User: The target is the REDY-like protein HapK from Sphingomonadaceae, possibly a single domain of it: MARFHIVFNTAAKPGRGEEYSEWCRVQHFPDIMRVPGLVSAKRFKVMGKGGEDQDRFVAILEVECDDPRDVMREIGRRNGTPEMPGSDCYDPASVTVTFTELEGEWNAAA

The starting design is a 67-residue minibinder: DERRRRAVEALRLAARIAETGDGDDEELDALVEVFEEFEDDDDLIAIAQYLRRVVHAVRERRRRRRQ

In silico complex, binder last:
């Protein structure tokens, strides 16, 4: 097994950024964390130049597994089922996925 | 690129079908062809998974109508 991060960049449908975030908080991410291989998940709002809300979000899923694509496929299999209820609050065409392998880690000294 | 263009065009069809709740066999087969082509593509896997969900929902709905 090895450590990977699956990085998502997504956009809410226009004006539905808060709805998307709330659904992620109460439903989608709790369901994602039950998928075998998930270690942690962090979700970020993309900041505009002046700090304005862009209705775009980054999610970083830390997984420990043999192949992170298998984890992505399992998420896809569950998505839209009672195990992982879906939502129409985001734009499917906006989604990009990047599979990354942990190459190094550095922590600030206390 | 050409692959993302095809996937986005399939998304437009899927969105219409999802909105109406109806798609004919030819339209559903077209979505199936696209999601099967891209389900192993890192850049398009999320689109492919969405297309699959739309097709499944319509087929489930049609099955109920026959009952």
């Amino acid at each position: 097994m090895a450590r990977f991060h699956i990085v998502f960049n997504t956009a809410a449908k226009p004006g539905r950024g808060e709805e998307y975030s709330e659904w992620c908080r109460v439903q989608h991410f709790p369901d994602i964390m039950r998928v075998p291989g998930l270690v942690s998940a962090k979700r970020f709002k993309v900041m505009g130049k002046g700090g304005e809300d862009q209705d775009r979000f980054v999610a970083i899923l830390e997984v420990e597994c043999d192949d992170p694509r298998d984890v992505m496929r399992e998420i896809g299999r569950r998505n839209g089922t009672p195990e992982m209820p879906g939502s129409d609050c985001y734009d499917p065409a906006s989604v990009t996925v990047t599979f990354t392998e942990l190459e190094g880690e550095w922590n600030a000294a206390a | 690129d050409e692959r993302r263009r095809r996937a986005v065009e399939a998304l437009r069809l899927a969105a219409r079908i999802a909105e109406t709740g109806d798609g004919d066999d030819e339209e559903l087969d077209a979505l199936v062809e696209v999601f099967e082509e891209f389900e192993d593509d890192d850049d398009l896997i999320a689109i492919a998974q969405y297309l699959r969900r739309v097709v499944h929902a319509v087929r489930e709905r049609r099955r109920r109508r026959r009952q």

What is the site like?

Reply: It spans HapK's helical stretch around R69, M72, R73 and G76, loop residues from N79 to Y90, then P92, A93 and a mostly nonpolar stretch from V95 to F99. The starting binder has no reliable placement on it. Every structure and outcome here is computed, with each effect judged from a predicted interface and never from a lab measurement.

User: What does L11->F + D42->Y + I45->N + Q49->Y do to the binder?

Reply: It is predicted to bind worse than the start. Aromatic rings enter helix 1, a loop and helix 3, and position 45 turns polar, but with neither design docking convincingly, contacts cannot explain the loss.

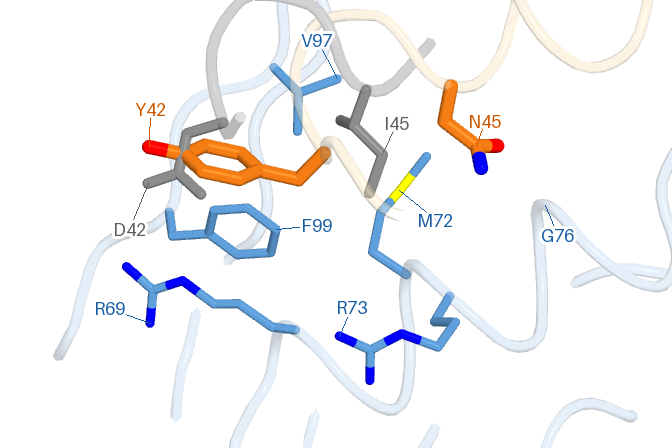
D42->Y + I45->N near target R69, M72 and F99, with old side chains gray, new ones orange and target residues blue. In every panel, a dashed line is a polar contact in that particular model; a bond that most other predictions lack is treated as absent in the text.

User: And R4->Q?

Reply: The calculation disfavors it. Helix 1 loses a positive charge, and the binder's position stays uncertain.

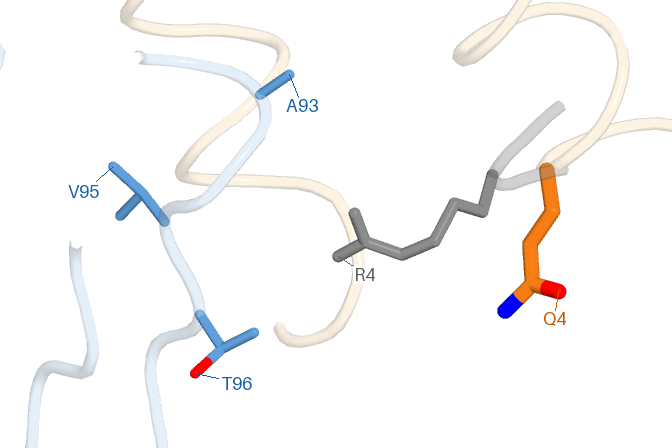
R4->Q beside target A93, V95 and T96.

User: How about D40->N + I45->S + Q49->R + R53->D?

Reply: The modelled interface deteriorates. This variant rearranges charges in the loop and helix 3 and swaps a hydrophobic side chain for serine, without a dependable pose to show which matters.

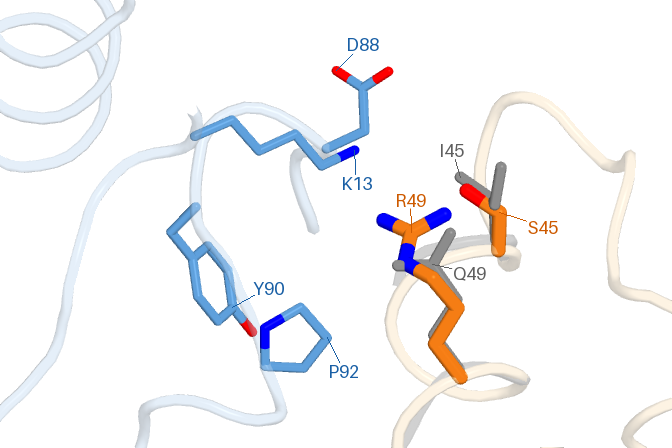
Q49->R + I45->S near target K13, D88, Y90 and P92, with the old binder laid onto the new pose.

User: What of D42->V + I45->L + Q49->F + R53->H?

Reply: It is predicted to bind worse. Making this loop and helix 3 more hydrophobic does not settle the binder on the target.

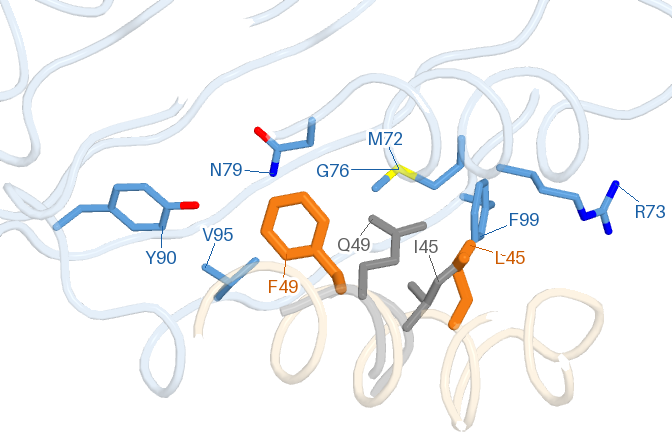
Q49->F + I45->L near target M72, Y90, V95 and F99.

User: D42->H by itself?

Reply: This mutation is predicted to be damaging. The loop's negative charge may be useful, though no trustworthy contacts confirm it.

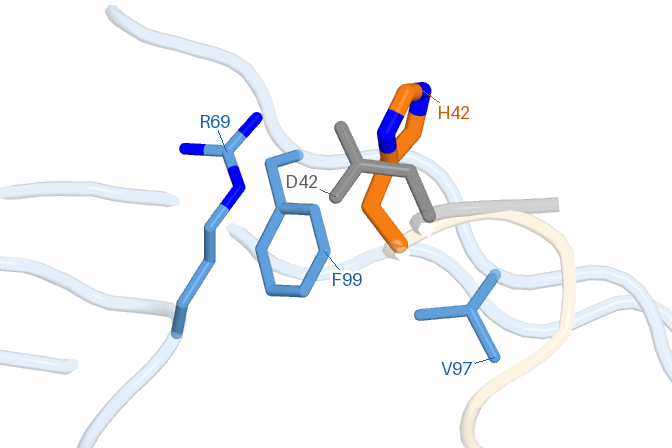
D42->H near target R69, V97 and F99.

User: What does L11->Q do?

Reply: It is predicted to be tolerated, with little change. Helix 1 accepts a polar residue here, but docking remains unresolved, so the start is still the running best.

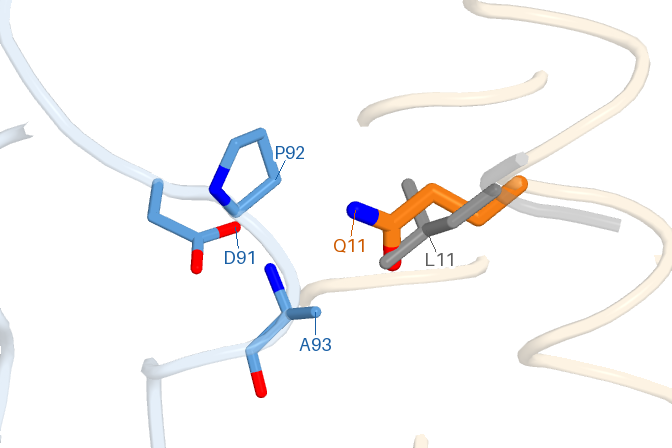
L11->Q beside target D91, P92 and A93.

User: And R4->W + D40->Y + D43->N + R53->F?

Reply: The combination is disfavored by the calculation. Trading charges for mostly aromatic side chains in helix 1, the loop and helix 3 yields no credible pose, and the cause is unclear.

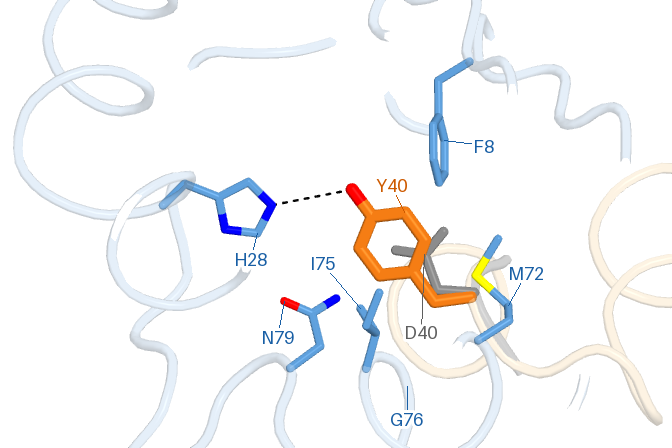
D40->Y near target F8, H28, M72 and I75, with the old binder laid onto the new pose.

User: What happens with A46->F?

Reply: It is predicted to bind better and becomes the running best. The binder now docks confidently, with F46, early in helix 3, resting against target M72, Y90, P92 and V95. The ring probably anchors it by covering a hydrophobic patch that alanine is too small to fill.

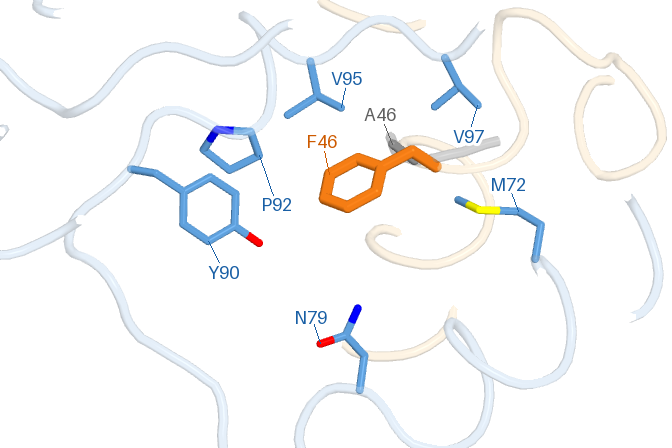
A46->F among target M72, Y90, P92 and V95.

User: And next door, I45->A?

Reply: The modelled interface deteriorates sharply. I45 lies against target M72, and trimming it to a methyl group leaves the pose uncertain. That suggests F46 needs hydrophobic support from its neighbor.

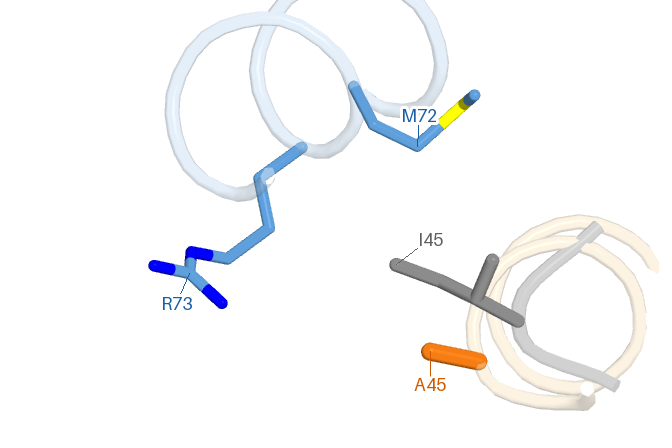
I45->A beside target M72 and R73.

User: What about F46->P?

Reply: It is predicted to bind far worse than the running best. The ring covering target M72, Y90, P92 and V95 is gone, and reliable docking goes with it. With these neighbors, proline apparently cannot take over that role.

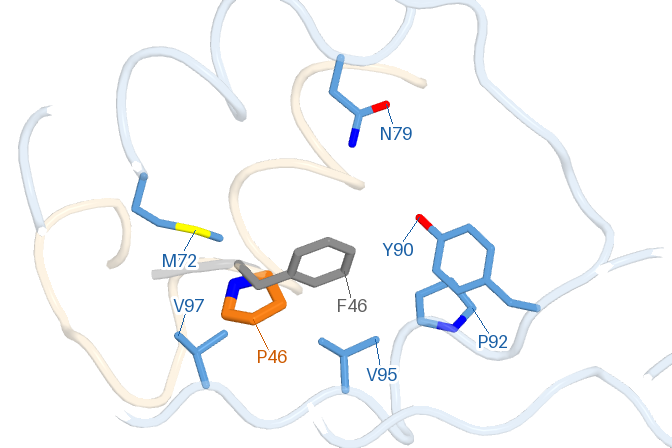
F46->P among target M72, Y90, P92 and V95.

User: How does R53->S fare?

Reply: The prediction is about unchanged, so it is not kept. R53 in helix 3 leans on target N79, which serine only grazes, and binder Q49 loses its hydrogen bond to the target's M72 backbone. This pose seems to depend little on either.

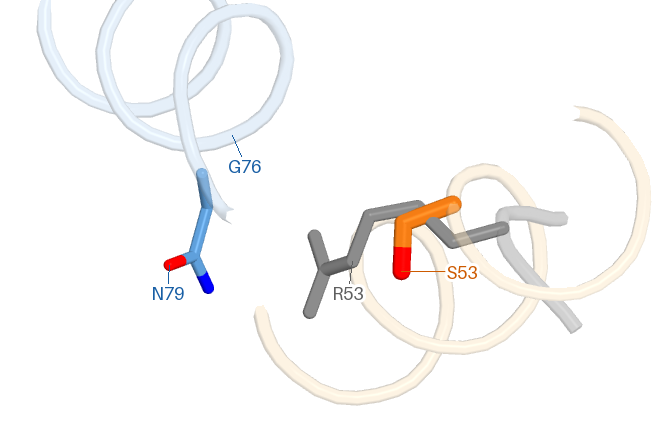
R53->S near target G76 and N79.

User: And H56->N?

Reply: It is predicted to be neutral and is left out. Neither side chain at this helix 3 position holds on to the target. Binder R4 gains a hydrogen bond to the target's A93 backbone, without evident benefit.

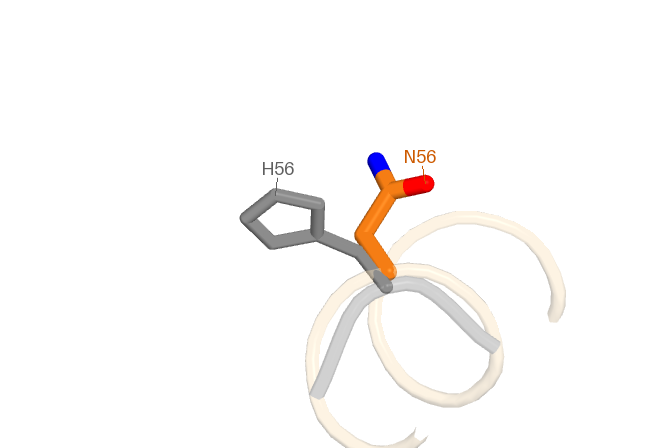
H56->N, with no target residue close enough to draw.

User: What does V8->I + L11->K + I45->Y + I47->M do?

Reply: The calculation strongly disfavors it. Beforehand, binder L11 sits against target P92 and A93 and I45 against M72, while V8 brushes A93 and I47 brushes P92. Afterwards the placement is unreliable. A charge or a bulky ring may fit these nonpolar contacts poorly, but no mutation can be singled out.

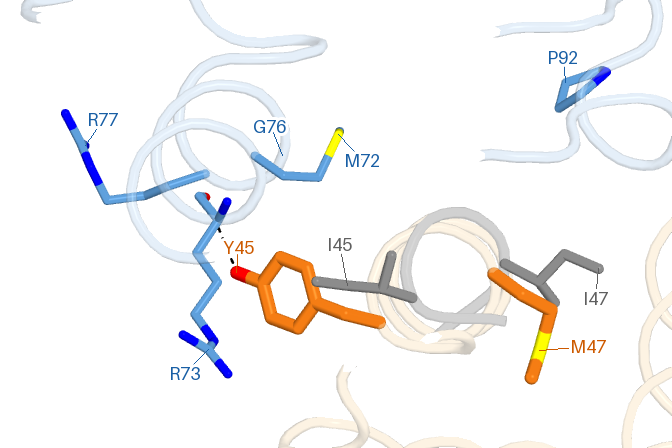
I45->Y + I47->M near target M72, R73 and P92.

User: And I45->M + F46->P + R52->Q + H56->N?

Reply: The modelled interface improves, making this the running best. The pose shifts along the way. Binder M45 keeps target M72 and also reaches V97 and F99, while P46 leaves the phenylalanine's patch to lie along V95, T96 and V97.

Farther down helix 3, positions 52 and 56 now engage the target. Q52 meets G76, and N56 hydrogen-bonds to the backbone of G76, R77 and N79 while resting on G80 and T81. Binder R53 gains a hydrogen bond to the S87 backbone and E60 reaches P82, whereas R4 loses its bond to the V95 backbone and D42 its packing against R69.

Alone, F46->P is predicted to be very damaging and H56->N neutral, so the gain seems to belong to the combination. Proline is usually easiest to accommodate near the start of a helix, as here.

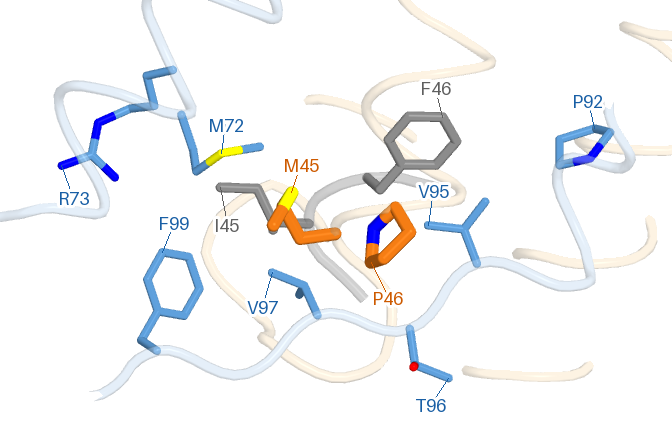
F46->P + I45->M against target M72, V95, T96, V97 and F99.

User: What about A57->E?

Reply: It is predicted to bind far better and is carried forward as the running best. Alanine in helix 3 only skims target G80, whereas glutamate lies against it. The longer side chain may close a gap over the glycine, though that contact hardly explains so large a gain.

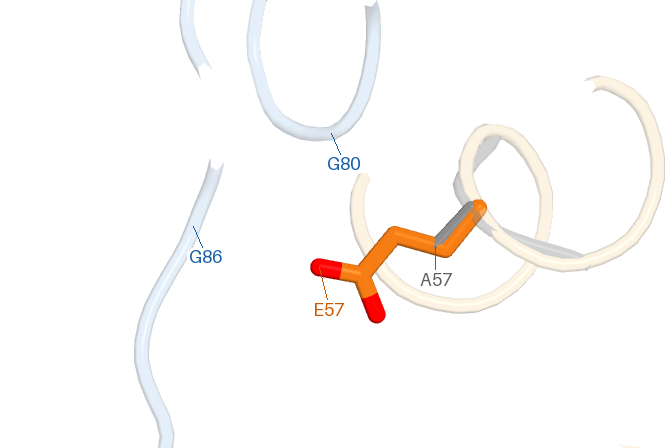
A57->E near target G80 and G86.

User: And D40->S + D42->E + R53->N + N56->L?

Reply: This variant is predicted to be severely damaging. In the running best, binder D40 and D42 form salt bridges with target R73 and R69, R53 hydrogen-bonds to Y90 and the S87 backbone, and N56 to the R77 and N79 backbone. Serine lacks the charge, glutamate and asparagine change the reach, and leucine's side chain cannot hydrogen-bond. Confident docking is lost, with no way to divide the blame.

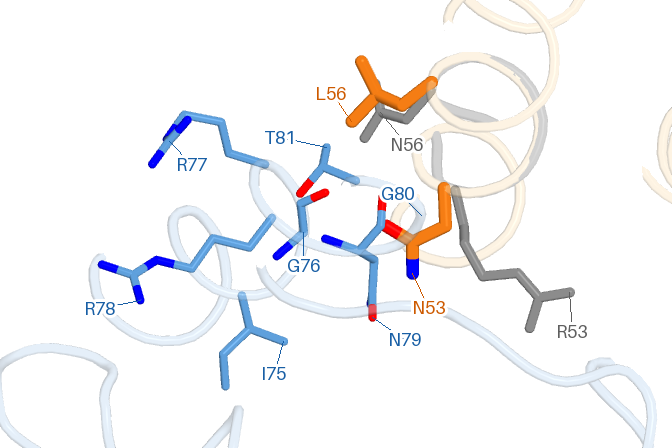
R53->N + N56->L near target R77, N79, G80 and T81, with the variant laid onto the earlier design's pose.

User: What does E57->P do?

Reply: The modelled interface deteriorates greatly. The contact with target G80 disappears, binder R53 lets go of G86 and S87, and P46 parts from T96. A proline this deep in helix 3 probably distorts it, which would explain the distant losses.

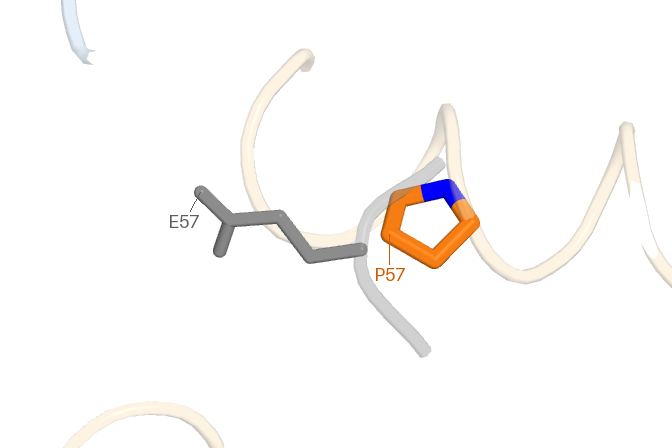
E57->P, with the old binder laid onto the new pose and no target residue close enough to draw.

User: How about V34->T?

Reply: It is predicted to be tolerated, without a gain, and is not retained. Neither of these similarly shaped side chains engages the target from helix 2. Binder Q49 picks up a hydrogen bond to the target's G76 backbone, to little effect.

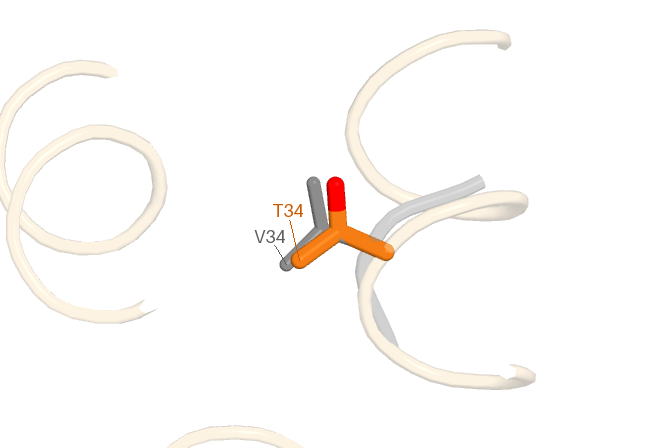
V34->T, with no target residue close enough to draw.

User: And Q52->N?

Reply: It is predicted to bind much worse. The shorter amide trades packing against target G76 for a hydrogen bond to its backbone, while binder P46 loses T96 and R53 loses its bond to Y90. Making the new bond may pull helix 3 out of its better alignment.

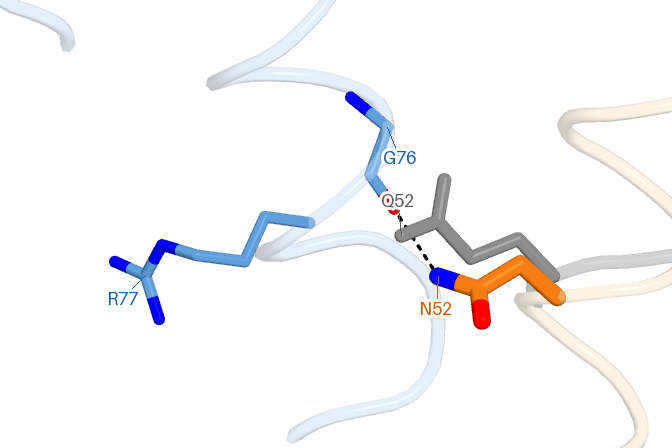
Q52->N beside target G76 and R77.

User: Which design is best overall?

Reply: The one carrying I45->M + A46->P + R52->Q + H56->N + A57->E, which has a confidently modelled interface and is predicted to bind far better than the start: DERRRRAVEALRLAARIAETGDGDDEELDALVEVFEEFEDDDDLMPIAQYLQRVVNEVRERRRRRRQ

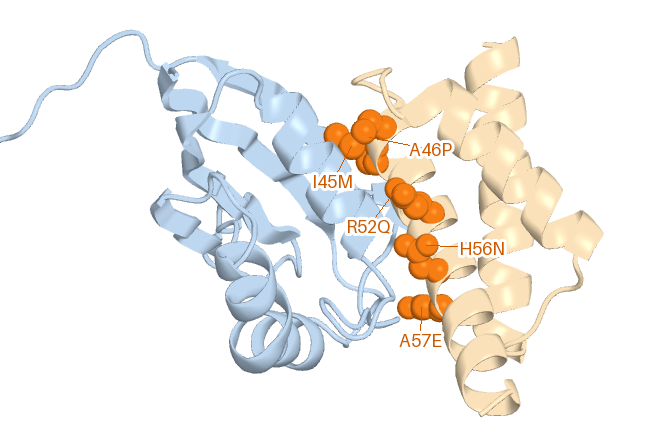
The final complex, with the target pale blue, the binder pale orange and side chains that differ from the start as orange spheres.

User: What does this target want from a binder?

Reply: The predictions favor one helix carrying most of the interface, hydrophobic at its start and polar farther along. Binder M45 and P46 together cover target M72, V95 to V97 and F99; with isoleucine at 45, phenylalanine is preferred at 46. The polar part uses Q49 to bond to the M72 backbone, Q52 against G76, R53 to reach S87 and Y90, N56 to bond to the R77 and N79 backbone, and E57 over G80. The acidic D40 and D42 pair with target R73 and R69, while binder L11, Y50 and E60 add contacts with A93, P92 and P82. Several of these roles rest on the modelled pose or on grouped mutations alone.

The calculations argue against shrinking position 45 to alanine, introducing P46 without its accompanying mutations, shortening Q52, placing proline at 57, or replacing the loop acids and the hydrogen-bonding R53 and N56 all at once.